The target is the Complex 1 LYR protein domain-containing protein from Yarrowia.

Target sequence: MFFARHASTLKSNKSLEHFVQAAAARQLWRDICKAAYTTPPTTRNELITYARTEFDRRKNESDILKIRYYISTGTKEFQTIAKNMGISL

Starting antibody Fv, numbered sequentially along each chain: VH: EVQLVESGGGLVQPGGSLRLSCAASGYTLSSSIINWVRQAPGKGLEWVGWIDTYDGKPTYAADFKRRFTFSLDTSKSTAYLQMNSLRAEDTAVYYCAKLLIILKSDADKNDVWGQGTLVTVSS VL: DIQMTQSPSSLSASVGDRVTITCSASQDVSIFLNWYQQKPGKAPKVLIYFAEDLGSGVPSRFSGSGSGTDFTLTISSLQPEDFATYYCQQLLSTPLTFGQGTKVEIK

Predicted structure:
Amino acid sequence: MFFARHASTLKSNKSLEHFVQAAAARQLWRDICKAAYTTPPTTRNELITYARTEFDRRKNESDILKIRYYISTGTKEFQTIAKNMGISL
Amino acid sequence: EVQLVESGGGLVQPGGSLRLSCAASGYTLSSSIINWVRQAPGKGLEWVGWIDTYDGKPTYAADFKRRFTFSLDTSKSTAYLQMNSLRAEDTAVYYCAKLLIILKSDADKNDVWGQGTLVTVSS
Amino acid sequence: DIQMTQSPSSLSASVGDRVTITCSASQDVSIFLNWYQQKPGKAPKVLIYFAEDLGSGVPSRFSGSGSGTDFTLTISSLQPEDFATYYCQQLLSTPLTFGQGTKVEIK
């Protein structure tokens, strides 16, 4: 899942790969938060709010191929936003 | 090595004023946030506020907004806490601290706290 | 203001014990939570920043977890030097509120 809260949804009968992907989503969320924290407070809140909204839209996804796709595309989007804002990754 | 050193604490009567200093060494104050945190004897930590050293803008916790003023002297790498209208409940050890460790580079990976300076408000 | 509530307020433990301290935020603070250790007469020192990253020089027996409102500090095998008071602090929005502290005592 894309959400830190959704790490707990893995207690249903999900596969090992769902567990691995939930960890990747949690790490992506952490990376976004750390990058946002380097920006001024106003920008920081906007970035965190945007990211939270994107993770929330996908929080109930259980299809492993879609989850993998969302994490991959979310990572690329984050890298692009960070470059455009001059944030070092 | 970055260091912060508080000074200016002491005994003061209720209603009095005192100015605390927070001297920085080992870096310039140009791109950090200096926090003020206090701790009453036997009690927990309380955030007083911060000053953004980039633009000198202070932010205060509500209880201190009217009586405490933060300022900077960048030429001396020093932040100040001016305390006015002191009350007995202001008795505490006052710390200055660099609590935020994220910059665009990884240069600042630890918090930095001063040793604290004791302010006693007593008649 | 975001209230930070630590549990327990104090605990007694023996050297070698696993110790768990919790911190609850009244609002979602994302990952922006630090844990501090404070020994008597000393300034606090960061142990964990951003919920789970170890501060520099902090022994690996310390770990943090959580995101959102519920956070945990764990000491996997308590050592004599770990008897101290521990604080959480949220760093998302001002005022940057601390928890009330947890005193860890030898017994």

All structures and outcomes here are computed predictions, not laboratory measurements.

Step 1 makes the substitutions VL S30G/F32T, and the result scores below the starting design, which remains the running best. Neither design has a reliably predicted pose, so contacts cannot explain the drop. Chemically, the pair makes CDR-L1 more flexible and removes an aromatic ring.

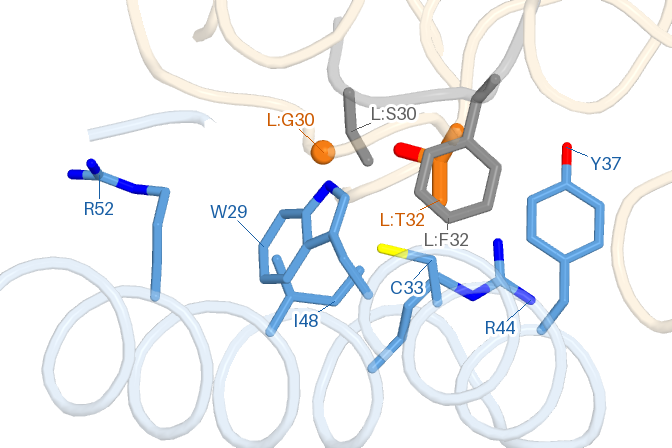
VL S30G/F32T with target Trp29, Cys33, Tyr37 and Ile48; in close-ups, old side chains are gray, new ones orange and target residues blue. Each close-up shows one of several predicted models, with close polar atoms joined by dashes; the text counts only contacts that most of the models share.

In step 2, VL E52D/L92W also scores below the start. An acidic side chain in CDR-L2 becomes shorter, and a leucine in CDR-L3 gives way to a bulky indole. The binder's placement is still uncertain, which leaves the cause open.

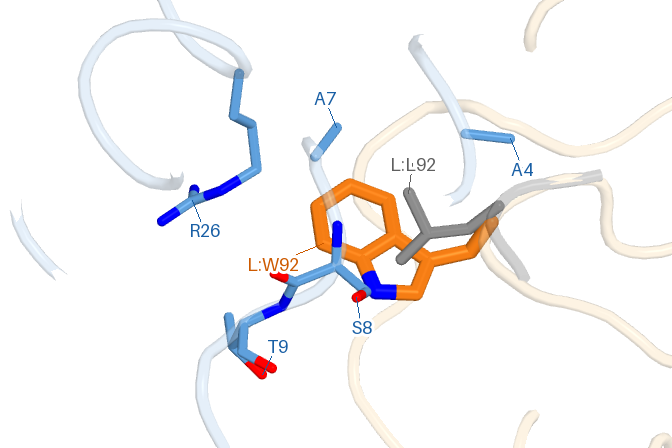
VL L92W, with the old binder laid onto the new pose, and target Ala4, Ala7, Ser8, Thr9 and Arg26.

Step 3 tries VL L91I, which scores above the start and becomes the running best. A credible pose now emerges, with the backbone of VL Ile91 in CDR-L3 hydrogen bonding to Tyr37 on a target helix. Isoleucine is the same size as leucine but branches nearer the backbone, so it may help the loop settle against that tyrosine.

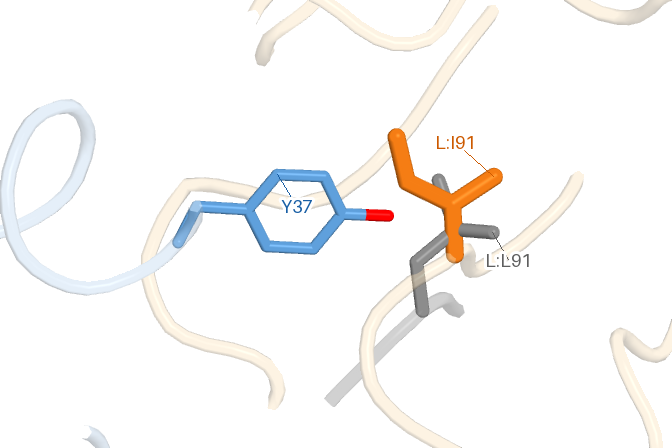
VL L91I with target Tyr37.

Step 4 combines VH D108I with VL F32L and scores far below the running best. VH Asp108 in CDR-H3 has no stable contact with the target, whereas VL Phe32 in CDR-L1 rests against target Cys33, Tyr37 and Ile48. The variant cannot be placed with confidence. Losing a flat ring from this largely hydrophobic patch is a plausible cause, though the VH substitution could also disturb its own loop.

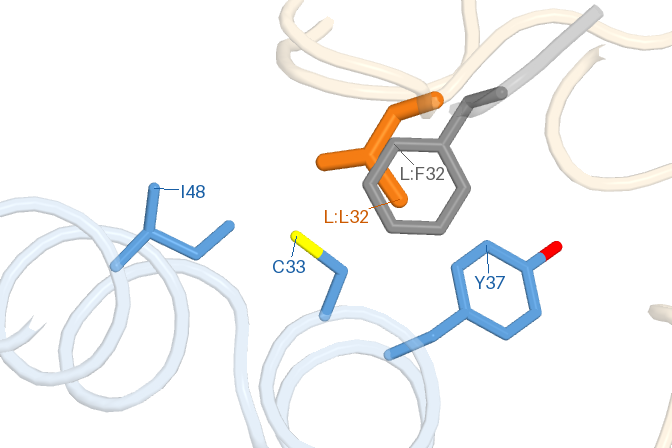
VL F32L with target Cys33, Tyr37 and Ile48.

With VL D28Y/F50W, step 5 scores below the running best. Beforehand, VL Asp28 in CDR-L1 forms a salt bridge with target Arg52. VL Phe50 in CDR-L2 lies against target Lys34 and Tyr37, and its backbone hydrogen bonds to target Arg30. Afterward there is no dependable pose. The larger indole may fit poorly where the phenyl ring sits, but the two substitutions are not tested apart.

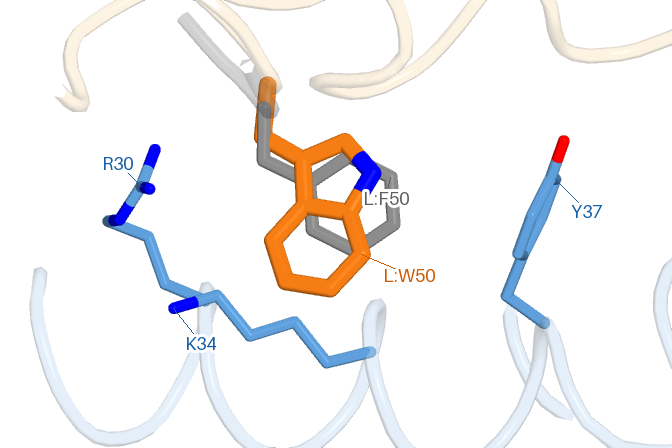
VL F50W with target Arg30, Lys34 and Tyr37.

Step 6, VL I91W, scores below the running best. The pose in which VL Ile91 bonds to target Tyr37 becomes uncertain. Tryptophan offers the same backbone groups as isoleucine, so the likely difficulty is accommodating such a large side chain beside the tyrosine.

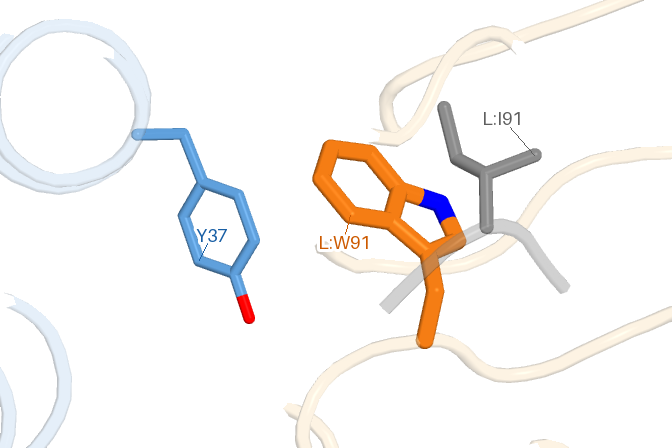
VL I91W with target Tyr37.

Step 7 introduces VL S30A/F32Y and scores far above the running best, so both substitutions are carried forward. VL Tyr32 keeps the ring's packing against target Cys33, Tyr37 and Ile48 and adds a hydrogen bond to the backbone of Cys33. VL Ala30, like the serine it replaces, only grazes target Trp29, Cys33 and Arg52, and now brushes Ile48 too.

Replacing phenylalanine with tyrosine can add a directional bond without giving up hydrophobic surface. That is an attractive explanation here, although the alanine may share the credit.

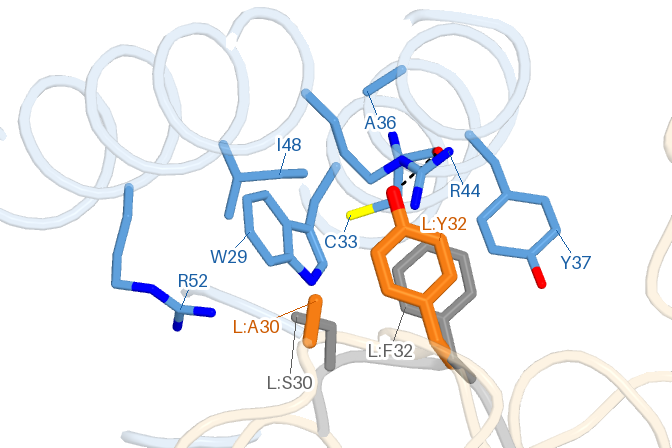
VL S30A/F32Y with target Trp29, Cys33, Tyr37, Ile48 and Arg52.

In step 8, VL D28G/I91T scores far below the new running best. VL Gly28 loses the salt bridge to target Arg52 and finds no lasting contact in its place. VL Thr91 retains the backbone bond to target Tyr37 but lacks isoleucine's packing, and the binder shifts on the target. The lost contacts may matter, as may the extra freedom that glycine gives CDR-L1.

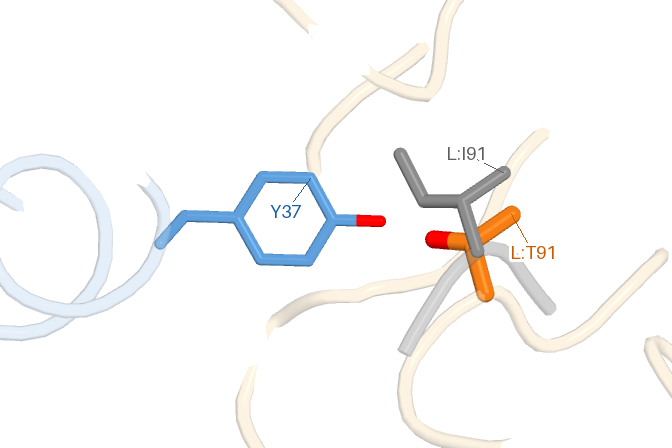
VL I91T with target Tyr37.

Step 9 pairs VH L103Y with VL I31V, and the pair scores below the running best. In CDR-H3, VH Leu103 leans on target Tyr37, while its replacement lies against Thr38 instead. In CDR-L1, VL Ile31 reaches target Arg30 and Cys33, but valine, one carbon smaller, reaches only Cys33. Either change in packing could account for the decline.

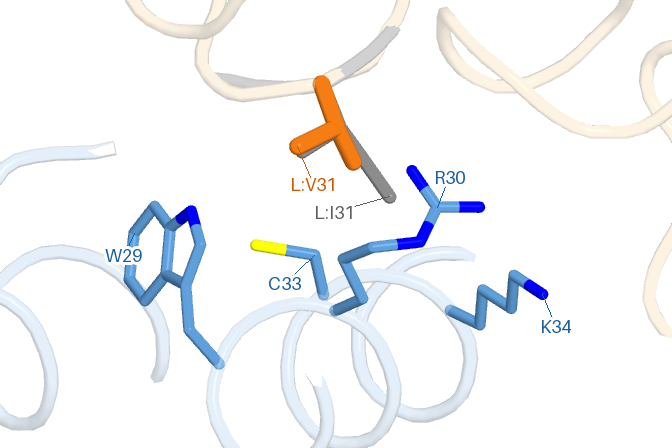
VL I31V with target Trp29, Arg30, Cys33 and Lys34.

VL D28T/I91M, in step 10, scores about level with the running best and is not kept. The salt bridge to target Arg52 gives way to a glancing contact from VL Thr28. VL Met91 keeps the backbone bond to target Tyr37 without the packing, while VH Ile101 comes to rest on that ring. Either the salt bridge is dispensable or other changes make up for it.

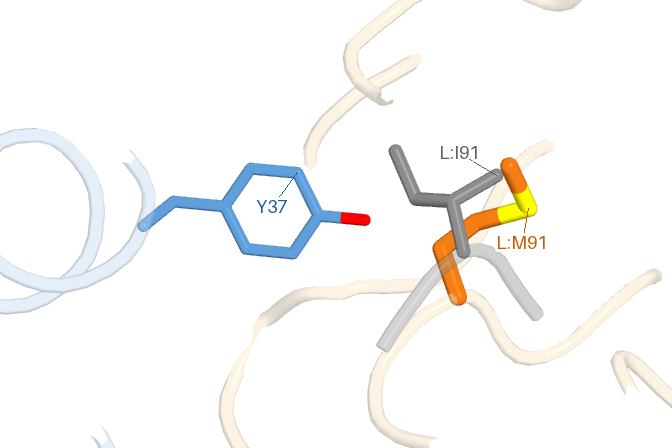
VL I91M with target Tyr37.

Step 11 makes VL Y32D/L92P, which scores far below the running best. No reliable pose remains. Aspartate puts a short, charged group where VL Tyr32 covers target Cys33, Tyr37 and Ile48. Proline restricts the backbone and removes its amide hydrogen just where VL Leu92 makes a backbone hydrogen bond to target Arg44. Both could be damaging.

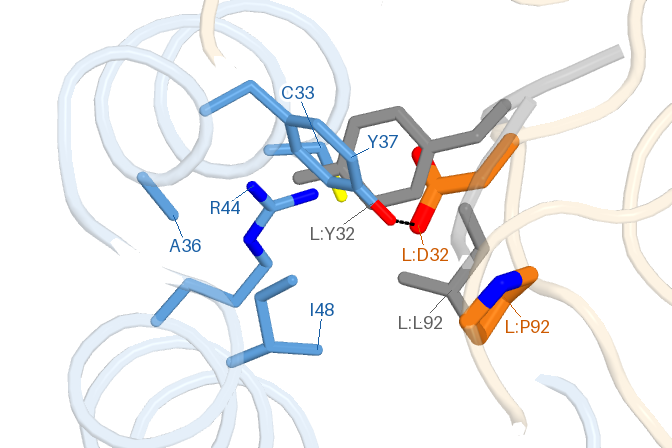
VL Y32D/L92P with target Cys33, Tyr37, Arg44 and Ile48.

In step 12, VH L103I with VL Y32E likewise scores far below the running best. The packing of VH Leu103 on target Tyr37 and the contacts of VL Tyr32 can no longer be traced, because the pose is uncertain. Neither acidic replacement of VL Tyr32 is tested alone, but together they suggest that a carboxylate, which is costly to remove from water, suits this patch poorly.

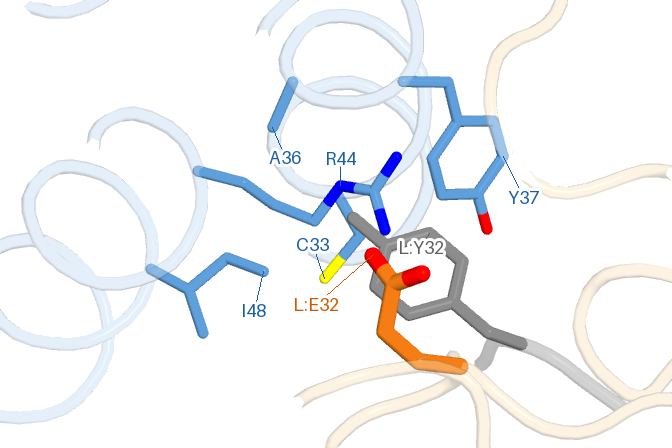
VL Y32E with target Cys33, Tyr37, Arg44 and Ile48.

Step 13 tests VL I91T alone; it scores about the same as the running best, and isoleucine stays. Threonine keeps the backbone bond to target Tyr37 and trades packing for a side-chain hydrogen bond to it. Like isoleucine, it branches close to the backbone. This result points to VL D28G, alone or in combination with the threonine, as the source of the large drop in step 8.

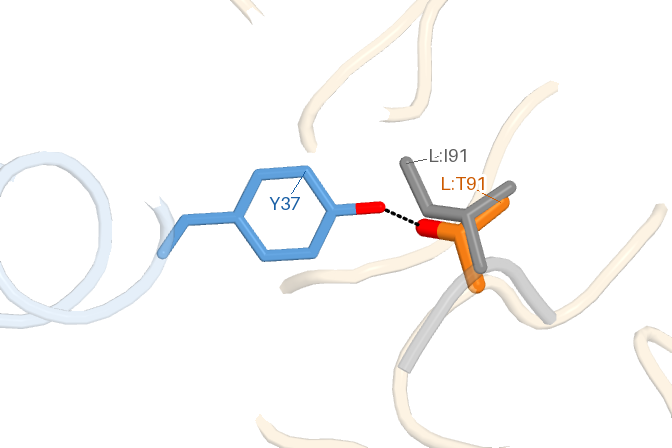
VL I91T with target Tyr37.

Step 14 joins VH Y54D to VL D28F, and the design scores above the running best and replaces it. VL Phe28 gives up the salt bridge and instead packs against target Met1, Trp29 and Arg52. An aromatic ring suits such neighbors, since even arginine offers a flat face and a hydrocarbon stem. VH Ile101 also gains packing on target Tyr37.

VH position 54, in CDR-H2, has no persistent target contact with either side chain. The contacts therefore suggest that the phenylalanine matters more, but an indirect contribution from the aspartate cannot be excluded.

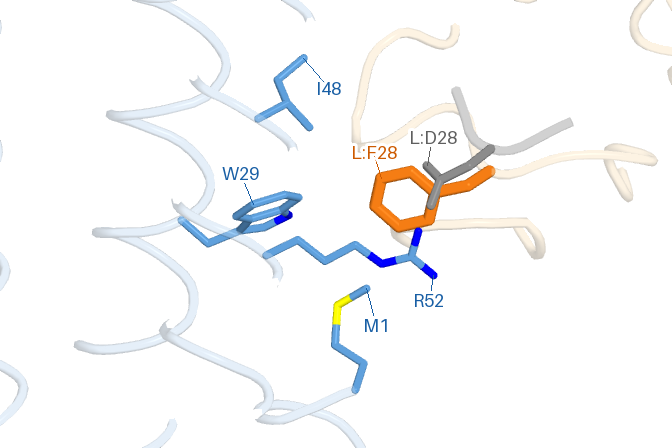
VL D28F with target Met1, Trp29, Ile48 and Arg52.

With VL F50L/D53H, step 15 scores far below the running best. Leucine removes the ring that lies against target Lys34 and Tyr37. Histidine, mostly uncharged at neutral pH, is a poor stand-in for VL Asp53, which forms salt bridges with target Arg30 and Lys34. The variant has no trustworthy pose, suggesting that CDR-L2 needs its ring, its charge or both on this basic stretch of helix.

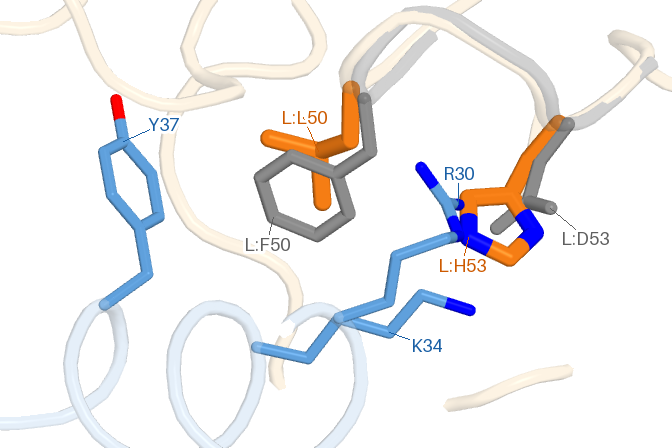
VL F50L/D53H, with the variant laid onto the earlier design's pose, and target Arg30, Lys34 and Tyr37.

Step 16, VL F28T/Y32H, scores far below the running best. Threonine takes away the ring beside target Met1, Trp29 and Arg52, and the placement becomes unreliable. Histidine is aromatic, but it is smaller and more polar than tyrosine and may not reach the backbone of target Cys33. Because VL Thr28 is tolerated in step 10, suspicion falls more on the histidine, though the two designs differ elsewhere too.

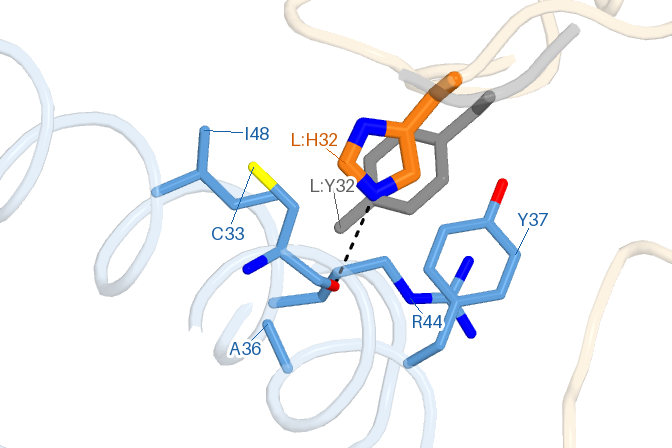
VL Y32H with target Cys33, Tyr37, Arg44 and Ile48.

In step 17, VL I31A/E52Q scores far below the running best. VL Ile31 packs against target Arg30 and Cys33, and VL Glu52 both lies along Arg30 and pairs with its charge. Neither replacement holds a steady contact.

The binder also moves. It loses the packing of VH Ile101 on target Tyr37, along with the hydrogen bonds from VL Phe50 to target Arg30 and from VL Ser67 to target Trp29. VH Trp50 now meets target Pro41, and VH Leu100 and Ile101 make backbone bonds to target Tyr37 and Arg44, respectively. These new contacts apparently do not compensate for those lost around Arg30.

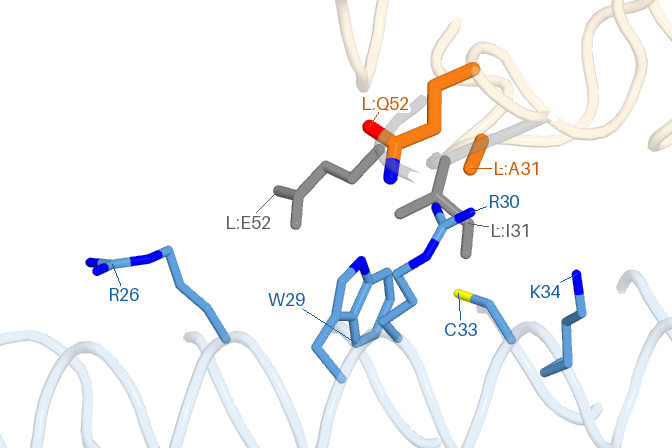
VL I31A/E52Q with target Arg26, Trp29, Arg30, Cys33 and Lys34.

The overall best is the design from step 14, carrying VH Y54D and VL D28F/S30A/F32Y/L91I. It scores far above the start, and its interface is predicted with moderate confidence.

Final sequence: VH: EVQLVESGGGLVQPGGSLRLSCAASGYTLSSSIINWVRQAPGKGLEWVGWIDTDDGKPTYAADFKRRFTFSLDTSKSTAYLQMNSLRAEDTAVYYCAKLLIILKSDADKNDVWGQGTLVTVSS VL: DIQMTQSPSSLSASVGDRVTITCSASQFVAIYLNWYQQKPGKAPKVLIYFAEDLGSGVPSRFSGSGSGTDFTLTISSLQPEDFATYYCQQILSTPLTFGQGTKVEIK

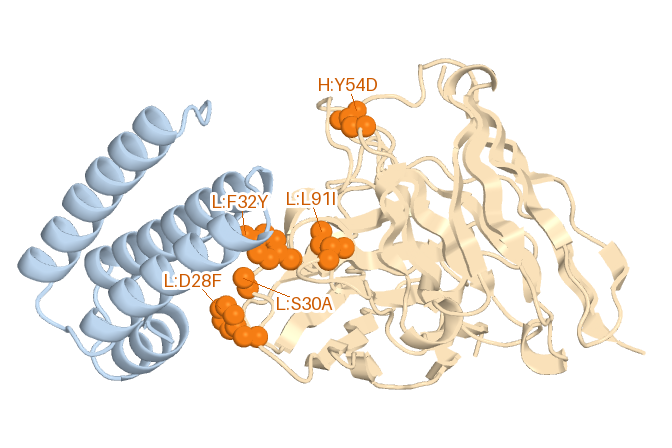
The whole final complex, with the target pale blue, the binder pale orange and the side chains that differ from the start as orange spheres.

The predictions favor a binder that covers the target's helical surface from Trp29 to Tyr37, together with Ile48 and Arg52, mainly through VL. In CDR-L1 they favor tyrosine at VL 32, combining ring packing with a bond to the backbone of target Cys33. Around it sit phenylalanine at VL 28 and a small alanine at VL 30, both against target Trp29, and isoleucine at VL 31, spanning target Arg30 and Cys33.

For the basic target residues Arg30 and Lys34, the favored partners are VL Phe50 and the acidic VL Glu52 and Asp53. The framework residue VL Ser67 adds a hydrogen bond to target Trp29. Target Tyr37 is also met by the hydrophobic VH Ile101 and by VL 91, where isoleucine and threonine do about equally well, methionine appears tolerable, and leucine and tryptophan score lower.

The predictions also argue against glycine at VL 28, smaller side chains at VL 31, leucine, histidine or an acid at VL 32, proline at VL 92, replacing VL Phe50, and neutralizing the CDR-L2 acids. These warnings come from paired substitutions, so each is less certain on its own than the broad preference for aromatic packing along the helix, with acidic side chains facing target Arg30 and Lys34.